Let's begin with the starting design, a 65-residue minibinder modelled with its first two helices lying against a YbjN domain-containing protein from Planctomycetales.

The target: MTDKTRMIACAVAMMLSTLGQAVAQQSTPPMSDEEQALEALLSEADVFYKKSYVEGSQRWEFKIAYSEAGETTMMAIFLRQIGTWGNGDPINIVYCWTRLTSEQPGPAAIKLVASLNDRLAMGNLSATEYGVFANMGIPMKGLTAPALDLALWQLHHNAIGVKGELDKMK

The starting binder: MKNKFIEALAEALGKTPDEIFDVLEDYYDYVNENGLSFSDFSQDDYLKRVFGESDELDDVLDEFR

In silico complex, binder last:
């Protein structure tokens, strides 16, 4: 518990007791309307997920087990605001990602990832010091469950295909 | 019928869907974090190691292949 800020004069508050409500006050904020809409799309697409509030990012995230033909890809999904529309509404994207490796890729692997990136129908690959990742960003406005499912399906197949190519280098 | 794999495993193994999810996540993390190949260390083999071999598990794995 690290709160440096909210303490004090007033702070301590109320133990909890008035508490009982105060510190129990909301260890997690409620989901926003669009986060609830994203959850509804995942449920409608019959995708198995768990949700949690990520304090460092101050948003809800969903972990997904996407399975097809006996293979499962574990994914993470969240909303990222990237701007506002002309009418003032937020422009949100659904950002989906999965880890493909945990090792920092060597030069040959980086080159292969760059080549594979050029051939993806949708989405992107990232080669970082923490590993290789596959990801995809999709506009939230107008998104339907079938369209979300198609994007997750594509991310799943990108992950399988890229892992297979990386394994061939070993 | 879209993705009912976790629910089928839970029913067959007498577990909750959350328990099955956690095992699948552990498998995925283990393979990735240790640089293993998913083809060499399969999900099916991991599930059998965690839950033991049984006709109930085999039936679910065959159904969803």
């Amino acid at each position: 518990m690290t709160d440096k800020t909210r303490m004090i004069a007033c702070a301590v508050a109320m133990m909890l007791s008035t508490l009982g409500q105060a510190v129990a006050q909301q260890s997690t904020p409620p989901m926003s309307d669009e986060e609830q809409a994203l959850e509804a799309l995942l449920s409608e697409a019959d995708v198995f997920y768990k949700k949690s509030y990520v304090e460092g990012s101050q948003r809800w995230e969903f972990k997904i087990a996407y399975s097809e033909a006996g293979e499962t890809t574990m994914m993470a999904i969240f909303l990222r605001q990237i701007g506002t529309w002309g009418n003032g509404d937020p422009i949100n994207i659904v950002y989906c990602w999965t880890r493909l490796t945990s090792e920092q890729p060597g030069p040959a692997a980086i080159k292969l990832v760059a080549s594979l990136n050029d051939r993806l129908a949708m989405g992107n690959l990232s080669a970082t010091e923490y590993g290789v990742f596959a990801n995809m960003g999709i506009p939230m406005k107008g998104l339907t469950a079938p369209a979300l499912d198609l994007a997750l399906w594509q991310l799943h197949h990108n992950a399988i295909g890229v892992k297979g190519e990386l394994d061939k280098m070993k | 019928m879209k993705n009912k794999f976790i629910e089928a495993l839970a029913e067959a193994l007498g577990k909750t869907p959350d328990e099955i999810f956690d095992v699948l996540e552990d498998y995925y993390d283990y393979v990735n974090e240790n640089g293993l190949s998913f083809s060499d260390f399969s999900q099916d083999d991991y599930l059998k190691r965690v839950f033991g071999e049984s006709d109930e598990l085999d039936d679910v794995l065959d159904e969803f292949r």

All the structures and binding effects here came from computation, so please take them as predictions and not as experimental results.

On the binder's first helix, K2 formed a salt bridge with target D149. On the second, F21 lay across target F48, K50, K63, I64, A65 and M74, while D22 and E25 paired with target K50 and K63. Further along, binder Y28 hydrogen-bonded to target T98 and K163, and S37 in the following loop reached target D167. Each variant was built on, and compared with, the best design up to that point, which I'll call the template. Mutations always refer to the binder.

Our model suggested that P17L/Y28F left recognition of the target about the same. Leucine rested against target F48, as proline had. Without its hydroxyl, the ring at 28 lost its hydrogen bonds to target T98, K163 and the R99 backbone but stayed against M74, so those bonds may have been dispensable. The starting design remained the template.

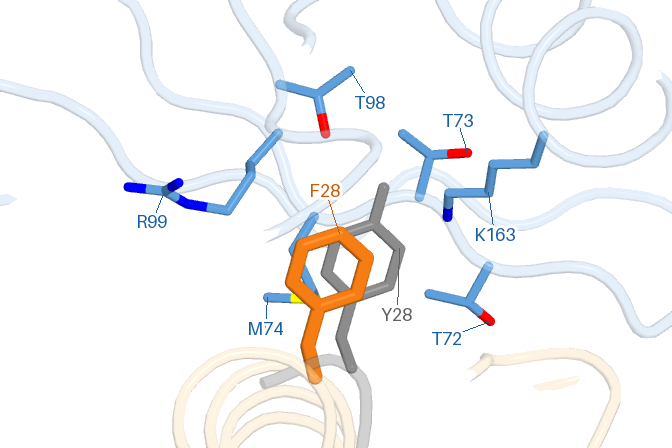
Y28F beside target M74, T98, R99 and K163, with the old side chain gray, the new one orange and target residues blue. These views use one predicted model apiece and draw its polar contacts as dashes; only those that persist from model to model count as bonds in the text.

The interface after N3K/Y28H was predicted to be more stable. K3 found no lasting partner. The smaller histidine on helix 2 gave up tyrosine's hydrogen bonds, made one to the target's T72 backbone and stayed against M74. Binder F38 and S39 also gained backbone hydrogen bonds to target D167, so the loop may have settled more closely. This became the template.

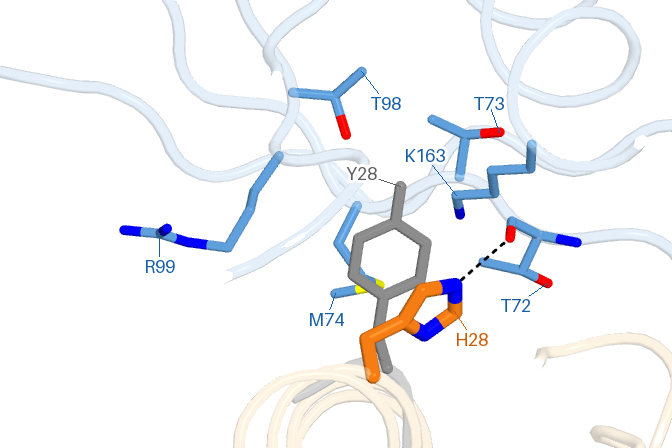
Y28H with target T72, M74, T98, R99 and K163.

For the L24F/D40A variant, we expected stronger binding than the template's. Leucine on helix 2 had reached target T72, and phenylalanine extended to M74 as well, plausibly covering more of that methionine's nonpolar surface. Loop position 40 had no regular contact before or after. Both mutations were carried forward.

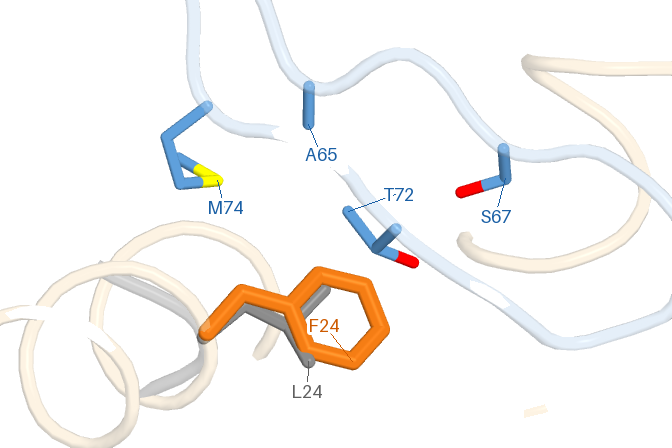
L24F with target A65, S67, T72 and M74.

When K2L/N32K was introduced, the modelled complex was much weaker. Leucine still lay against target V47 and Y66, but it could not replace lysine's salt bridge to D149 or its hydrogen bond to the A45 backbone. K32 gained contacts along target R99 to T101. I suspect the lost charge near target D46 and D149, although the lysine added beside R99 could also have hurt.

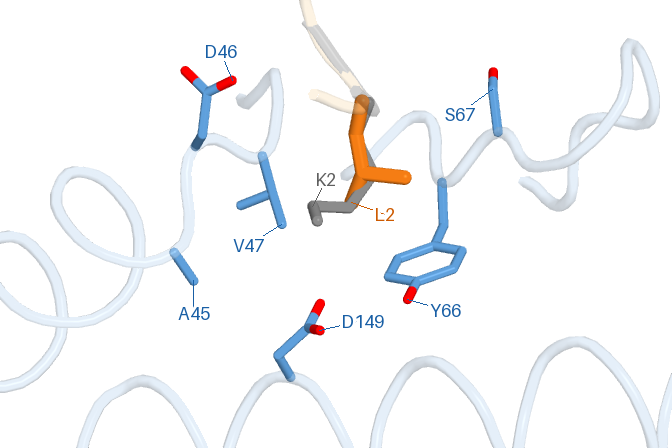
K2L with target A45, D46, V47, Y66 and D149.

Relative to the template, K3N/N32L seemed in the model to leave complex formation unaffected. Position 3, by now settled against target D46 to F48, traded a backbone hydrogen bond with D46 for one to the F48 backbone. L32 leaned on target R99 and T101, which asparagine had only grazed, but binder K2 lost several contacts. Gains and losses may have cancelled, and the template stayed.

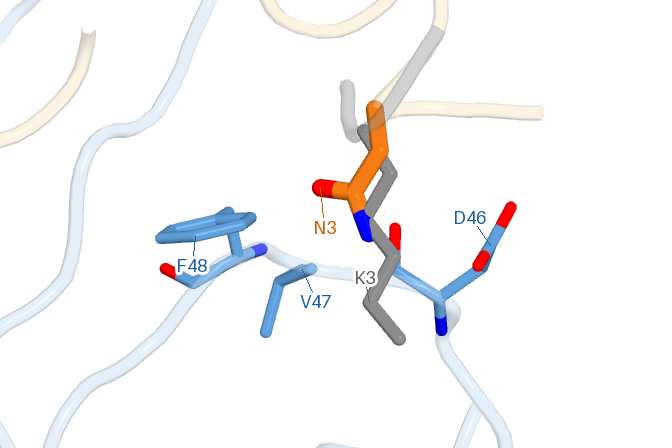
K3N with target D46, V47 and F48.

The predicted affinity of F21Y/F24H trailed far behind the template's. Y21 kept most of phenylalanine's neighbours but lost target I64, while H24 stayed against target T72 and M74 and added a hydrogen bond to T72. Both mutations put polar groups into a largely nonpolar contact, where shedding water may have cost more than the new bond repaid.

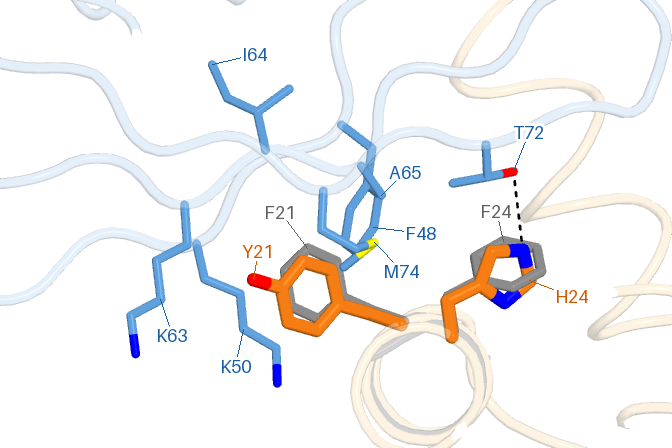
F21Y/F24H with target F48, K63, I64, A65, T72 and M74.

Our model suggested that F21L/F38N severely hindered recognition. L21 picked up target Y49 but no longer reached K63 or I64. In the loop, phenylalanine had rested on target K163, whereas asparagine hardly met it, and the loop's hydrogen bonds to target D167 and K170 fell away. Losing either ring could have been responsible.

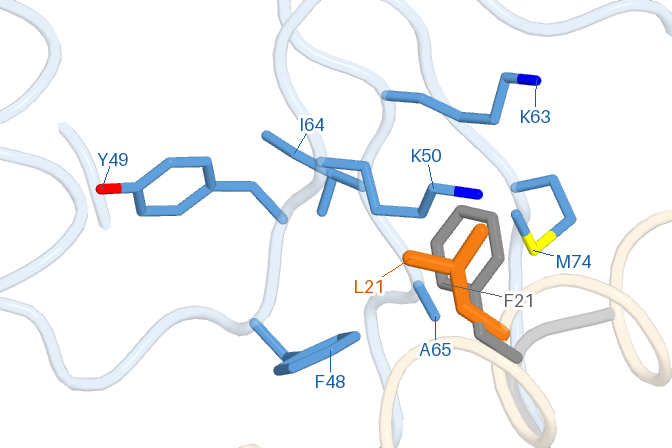
F21L with target F48, Y49, K50, K63, I64 and M74.

After F21H/F24L, the computed interface was far less stable. Histidine also fell short of target K63 and I64, and the restored leucine only brushed T72 and M74. These two positions sit about a helical turn apart, so shrinking both probably hollowed out one continuous hydrophobic patch.

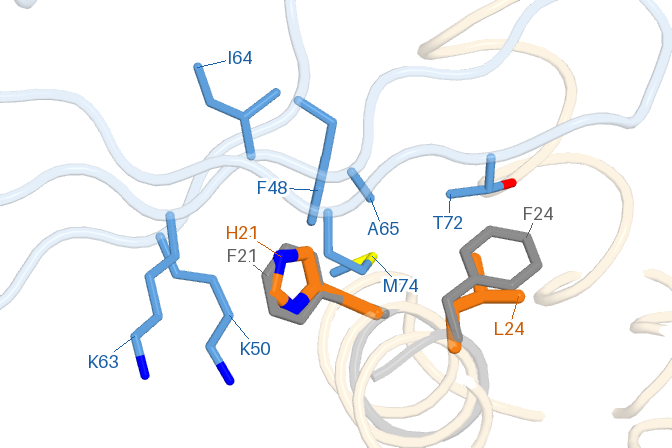
F21H/F24L with target F48, K63, I64, T72 and M74.

For N32L/S39N, we expected binding to be stronger than the template's. At the end of helix 2, leucine again turned a glancing contact into packing against target R99 and T101, with a backbone hydrogen bond to S102. N39 bonded to target D167 through its side chain, where serine had used its backbone. N32L had given no net gain alongside K3N, so its partner mutation evidently mattered. This pair entered the template.

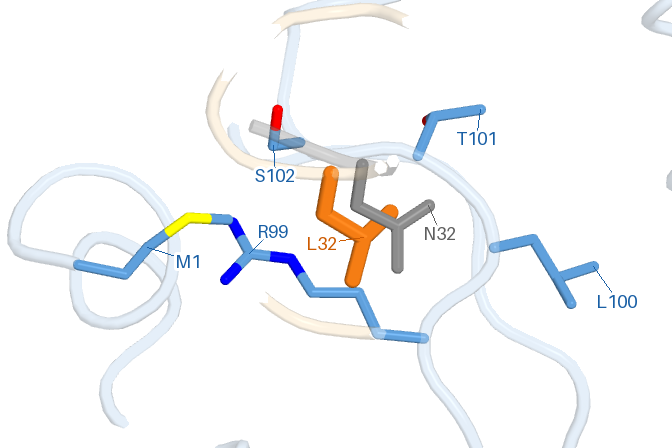
N32L with target R99, L100, T101 and S102.

With P17Y/R65Y introduced, the predicted complex was much weaker. Y17 met target F48, as proline had, and the binder's last residue remained at the fringe of target A69. Those contacts explain little. Binder K2, however, lost its hold on target A45 to V47, so the bulky ring at 17 may have displaced helix 1.

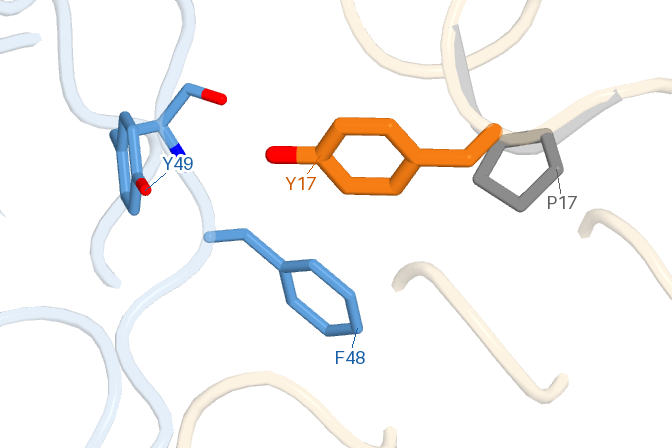
P17Y with target F48 and Y49.

Compared with the template, D18S/N39Q seemed to leave modelled complex formation unchanged. Serine on helix 2 kept the backbone hydrogen bond to target K50 and added one from its side chain. Q39 held target D167 through its backbone instead of its amide. Both sites apparently tolerated another polar residue, and the template was retained.

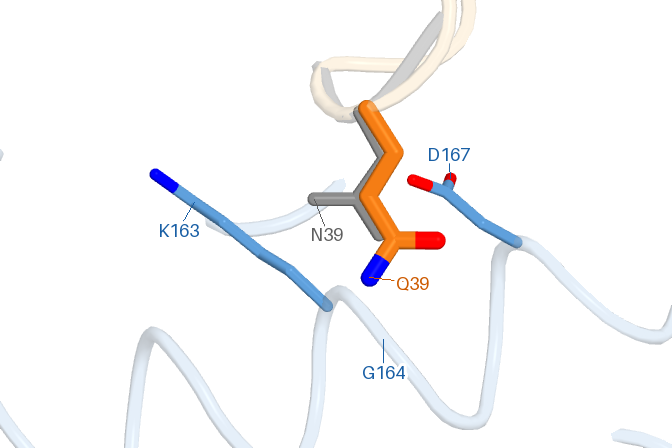
N39Q with target K163, G164 and D167.

The computed affinity of F21V/D29L fell far short of the template's. Of phenylalanine's broad footprint, valine kept only target K50 and A65, and binder K2 slipped from target A45 to V47. Position 29 stayed clear of the target as either residue, which made the missing ring the likelier cause.

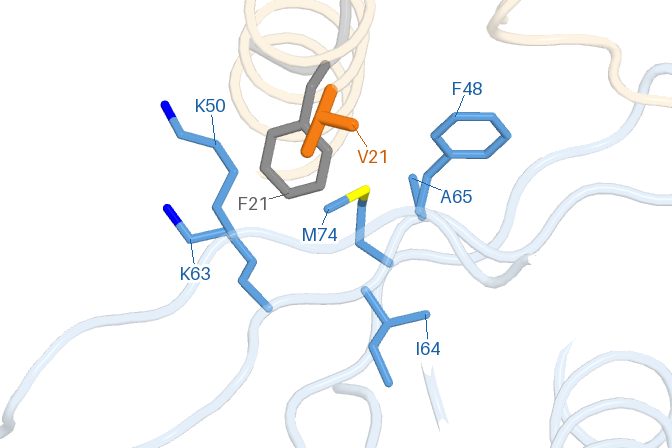
F21V with target F48, K50, K63, I64, A65 and M74.

Our model suggested that E33L/S37M greatly hindered recognition. L33, on helix 2, came only marginally near target S102. Methionine lay against target D167 and K170 but could not reproduce serine's hydrogen bond to D167, and binder N39 lost its side-chain bond there too. A greasy side chain probably suited this charged patch poorly.

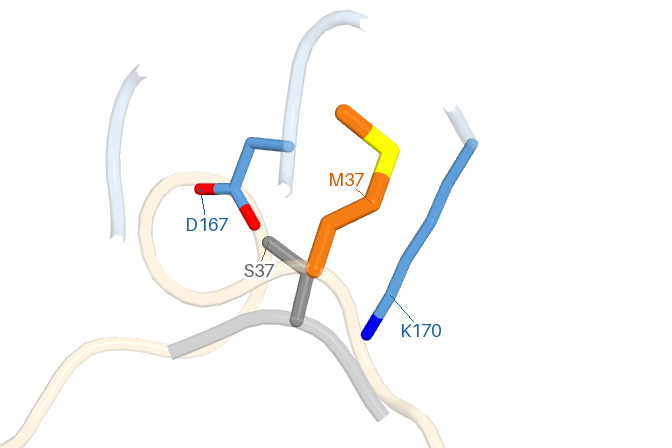
S37M with target D167 and K170.

The interface after K3R/F24R was predicted to be less stable. R3 added backbone hydrogen bonds to target D46 but let go of V47. R24 still lay against target T72 and M74, so the cost may have come from placing a charge where a hydrophobic ring had been, with no acid to pair with it.

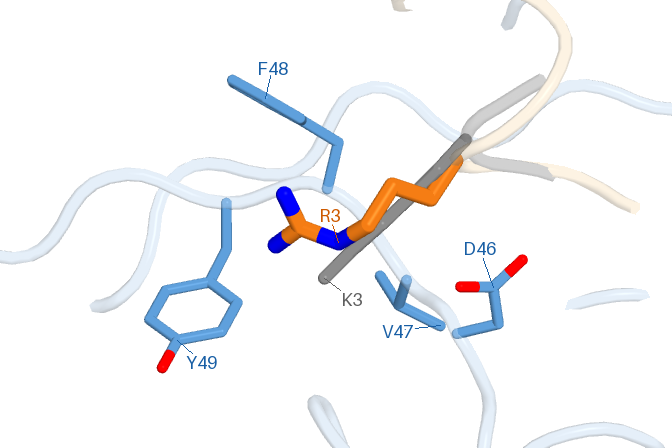
K3R with target D46, V47, F48 and Y49.

For H28E/Q43L, we expected weaker binding than the template's. Glutamate gained a salt bridge to target K163 but lost histidine's bond to the T72 backbone. On helix 3, leucine gave up glutamine's hydrogen bonds to target G70 and T72. The new ion pair apparently did not make up for losing the polar contacts around that target turn.

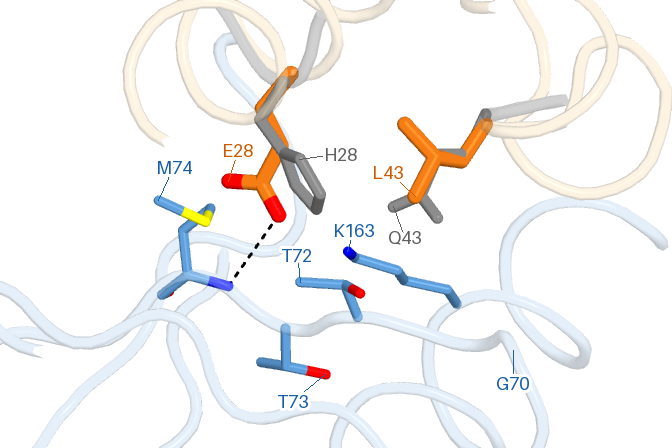
H28E/Q43L with target G70, T72, M74 and K163.

When F5Y/E63R was introduced, the modelled complex was tighter. Tyrosine on helix 1 lay against target S67 and G70 just as phenylalanine had, and position 63 on helix 4 stayed off the target. Elsewhere, binder H28 switched its hydrogen bond from the target's T72 backbone to that of R99. The contacts offered no clear reason for the gain, and this variant became the template.

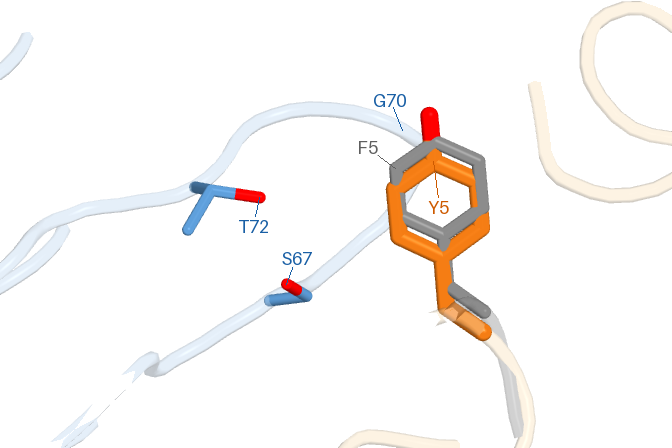
F5Y with target S67, G70 and T72.

Relative to that template, E25D/L32N was predicted to disfavor complex formation strongly. The shorter aspartate preserved the salt bridge to target K63. Asparagine kept target T101 and S102 but withdrew from R99 and L100, and binder H28 lost R99 as well. That end of helix 2 may have loosened, though aspartate's poorer fit to a helix could also have contributed.

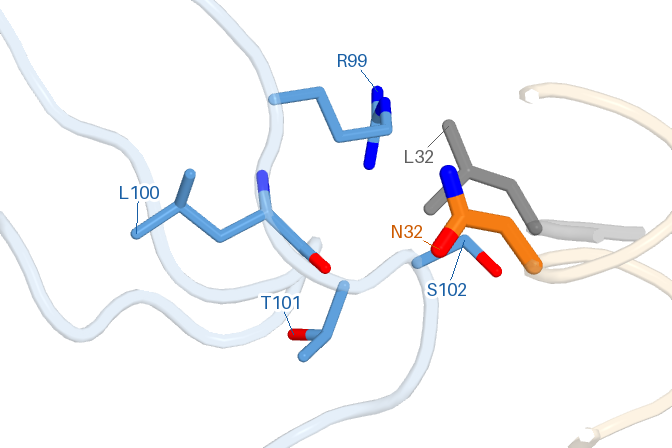
L32N with target R99, L100, T101 and S102.

The predicted affinity of E25Q/Y27W roughly equalled the template's. Glutamine surrendered the salt bridge to target K63 and leaned on M74, while tryptophan only skimmed target T72 from a position that had made no stable contact. Binder Q43 gained hydrogen bonds to the target's G70 and T72 backbone, so the salt bridge was either minor or compensated. The template stood.

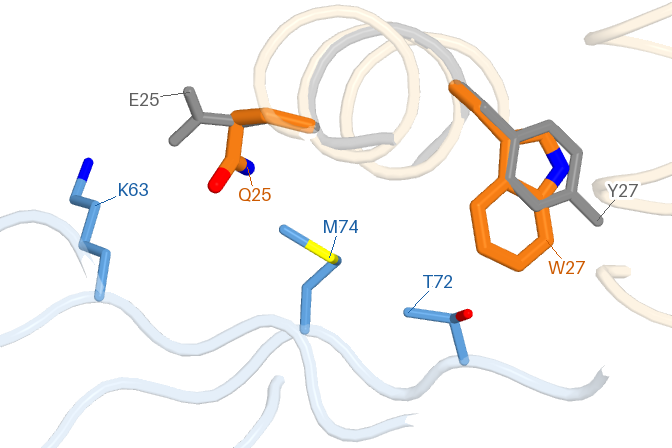
E25Q/Y27W with target K63, T72 and M74.

The best design overall therefore carried N3K/F5Y/L24F/Y28H/N32L/S39N/D40A/E63R. It was predicted to bind far better than the starting design, with a confidently modelled interface.

The final binder: MKKKYIEALAEALGKTPDEIFDVFEDYHDYVLENGLSFNAFSQDDYLKRVFGESDELDDVLDRFR

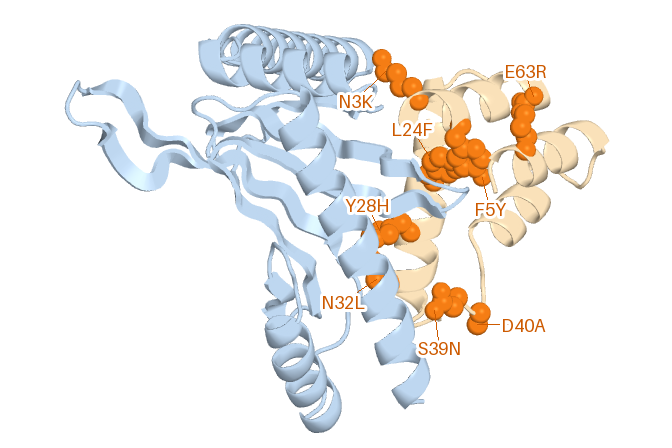
The whole final complex, with the target pale blue, the binder pale orange and the side chains that differ from the start as orange spheres.

So what did this target want? Mutations always came in pairs, so these assignments are inferences. Above all, the predictions favored phenylalanines at binder positions 21 and 24, covering the target's strand surface from F48 and A65 to T72 and M74. Every variant that replaced F21 fared much worse, whether the newcomer was aromatic or aliphatic. Further along helix 2, they favored histidine at 28, against target M74, and leucine at 32, against target R99 to T101.

Around that core, the predictions favored lysine at binder position 2 for target D149, and polar hydrogen-bonding side chains at 37 and 39 for target D167 and at 43 for target T72, with F38 resting on target K163. Binder positions 18, 25 and 39 appeared to accept other polar residues. The changes to avoid were smaller, polar or charged residues in the phenylalanine pair, a large aromatic ring at 17, and hydrophobic replacements for the polar contacts at 2, 37 and 43.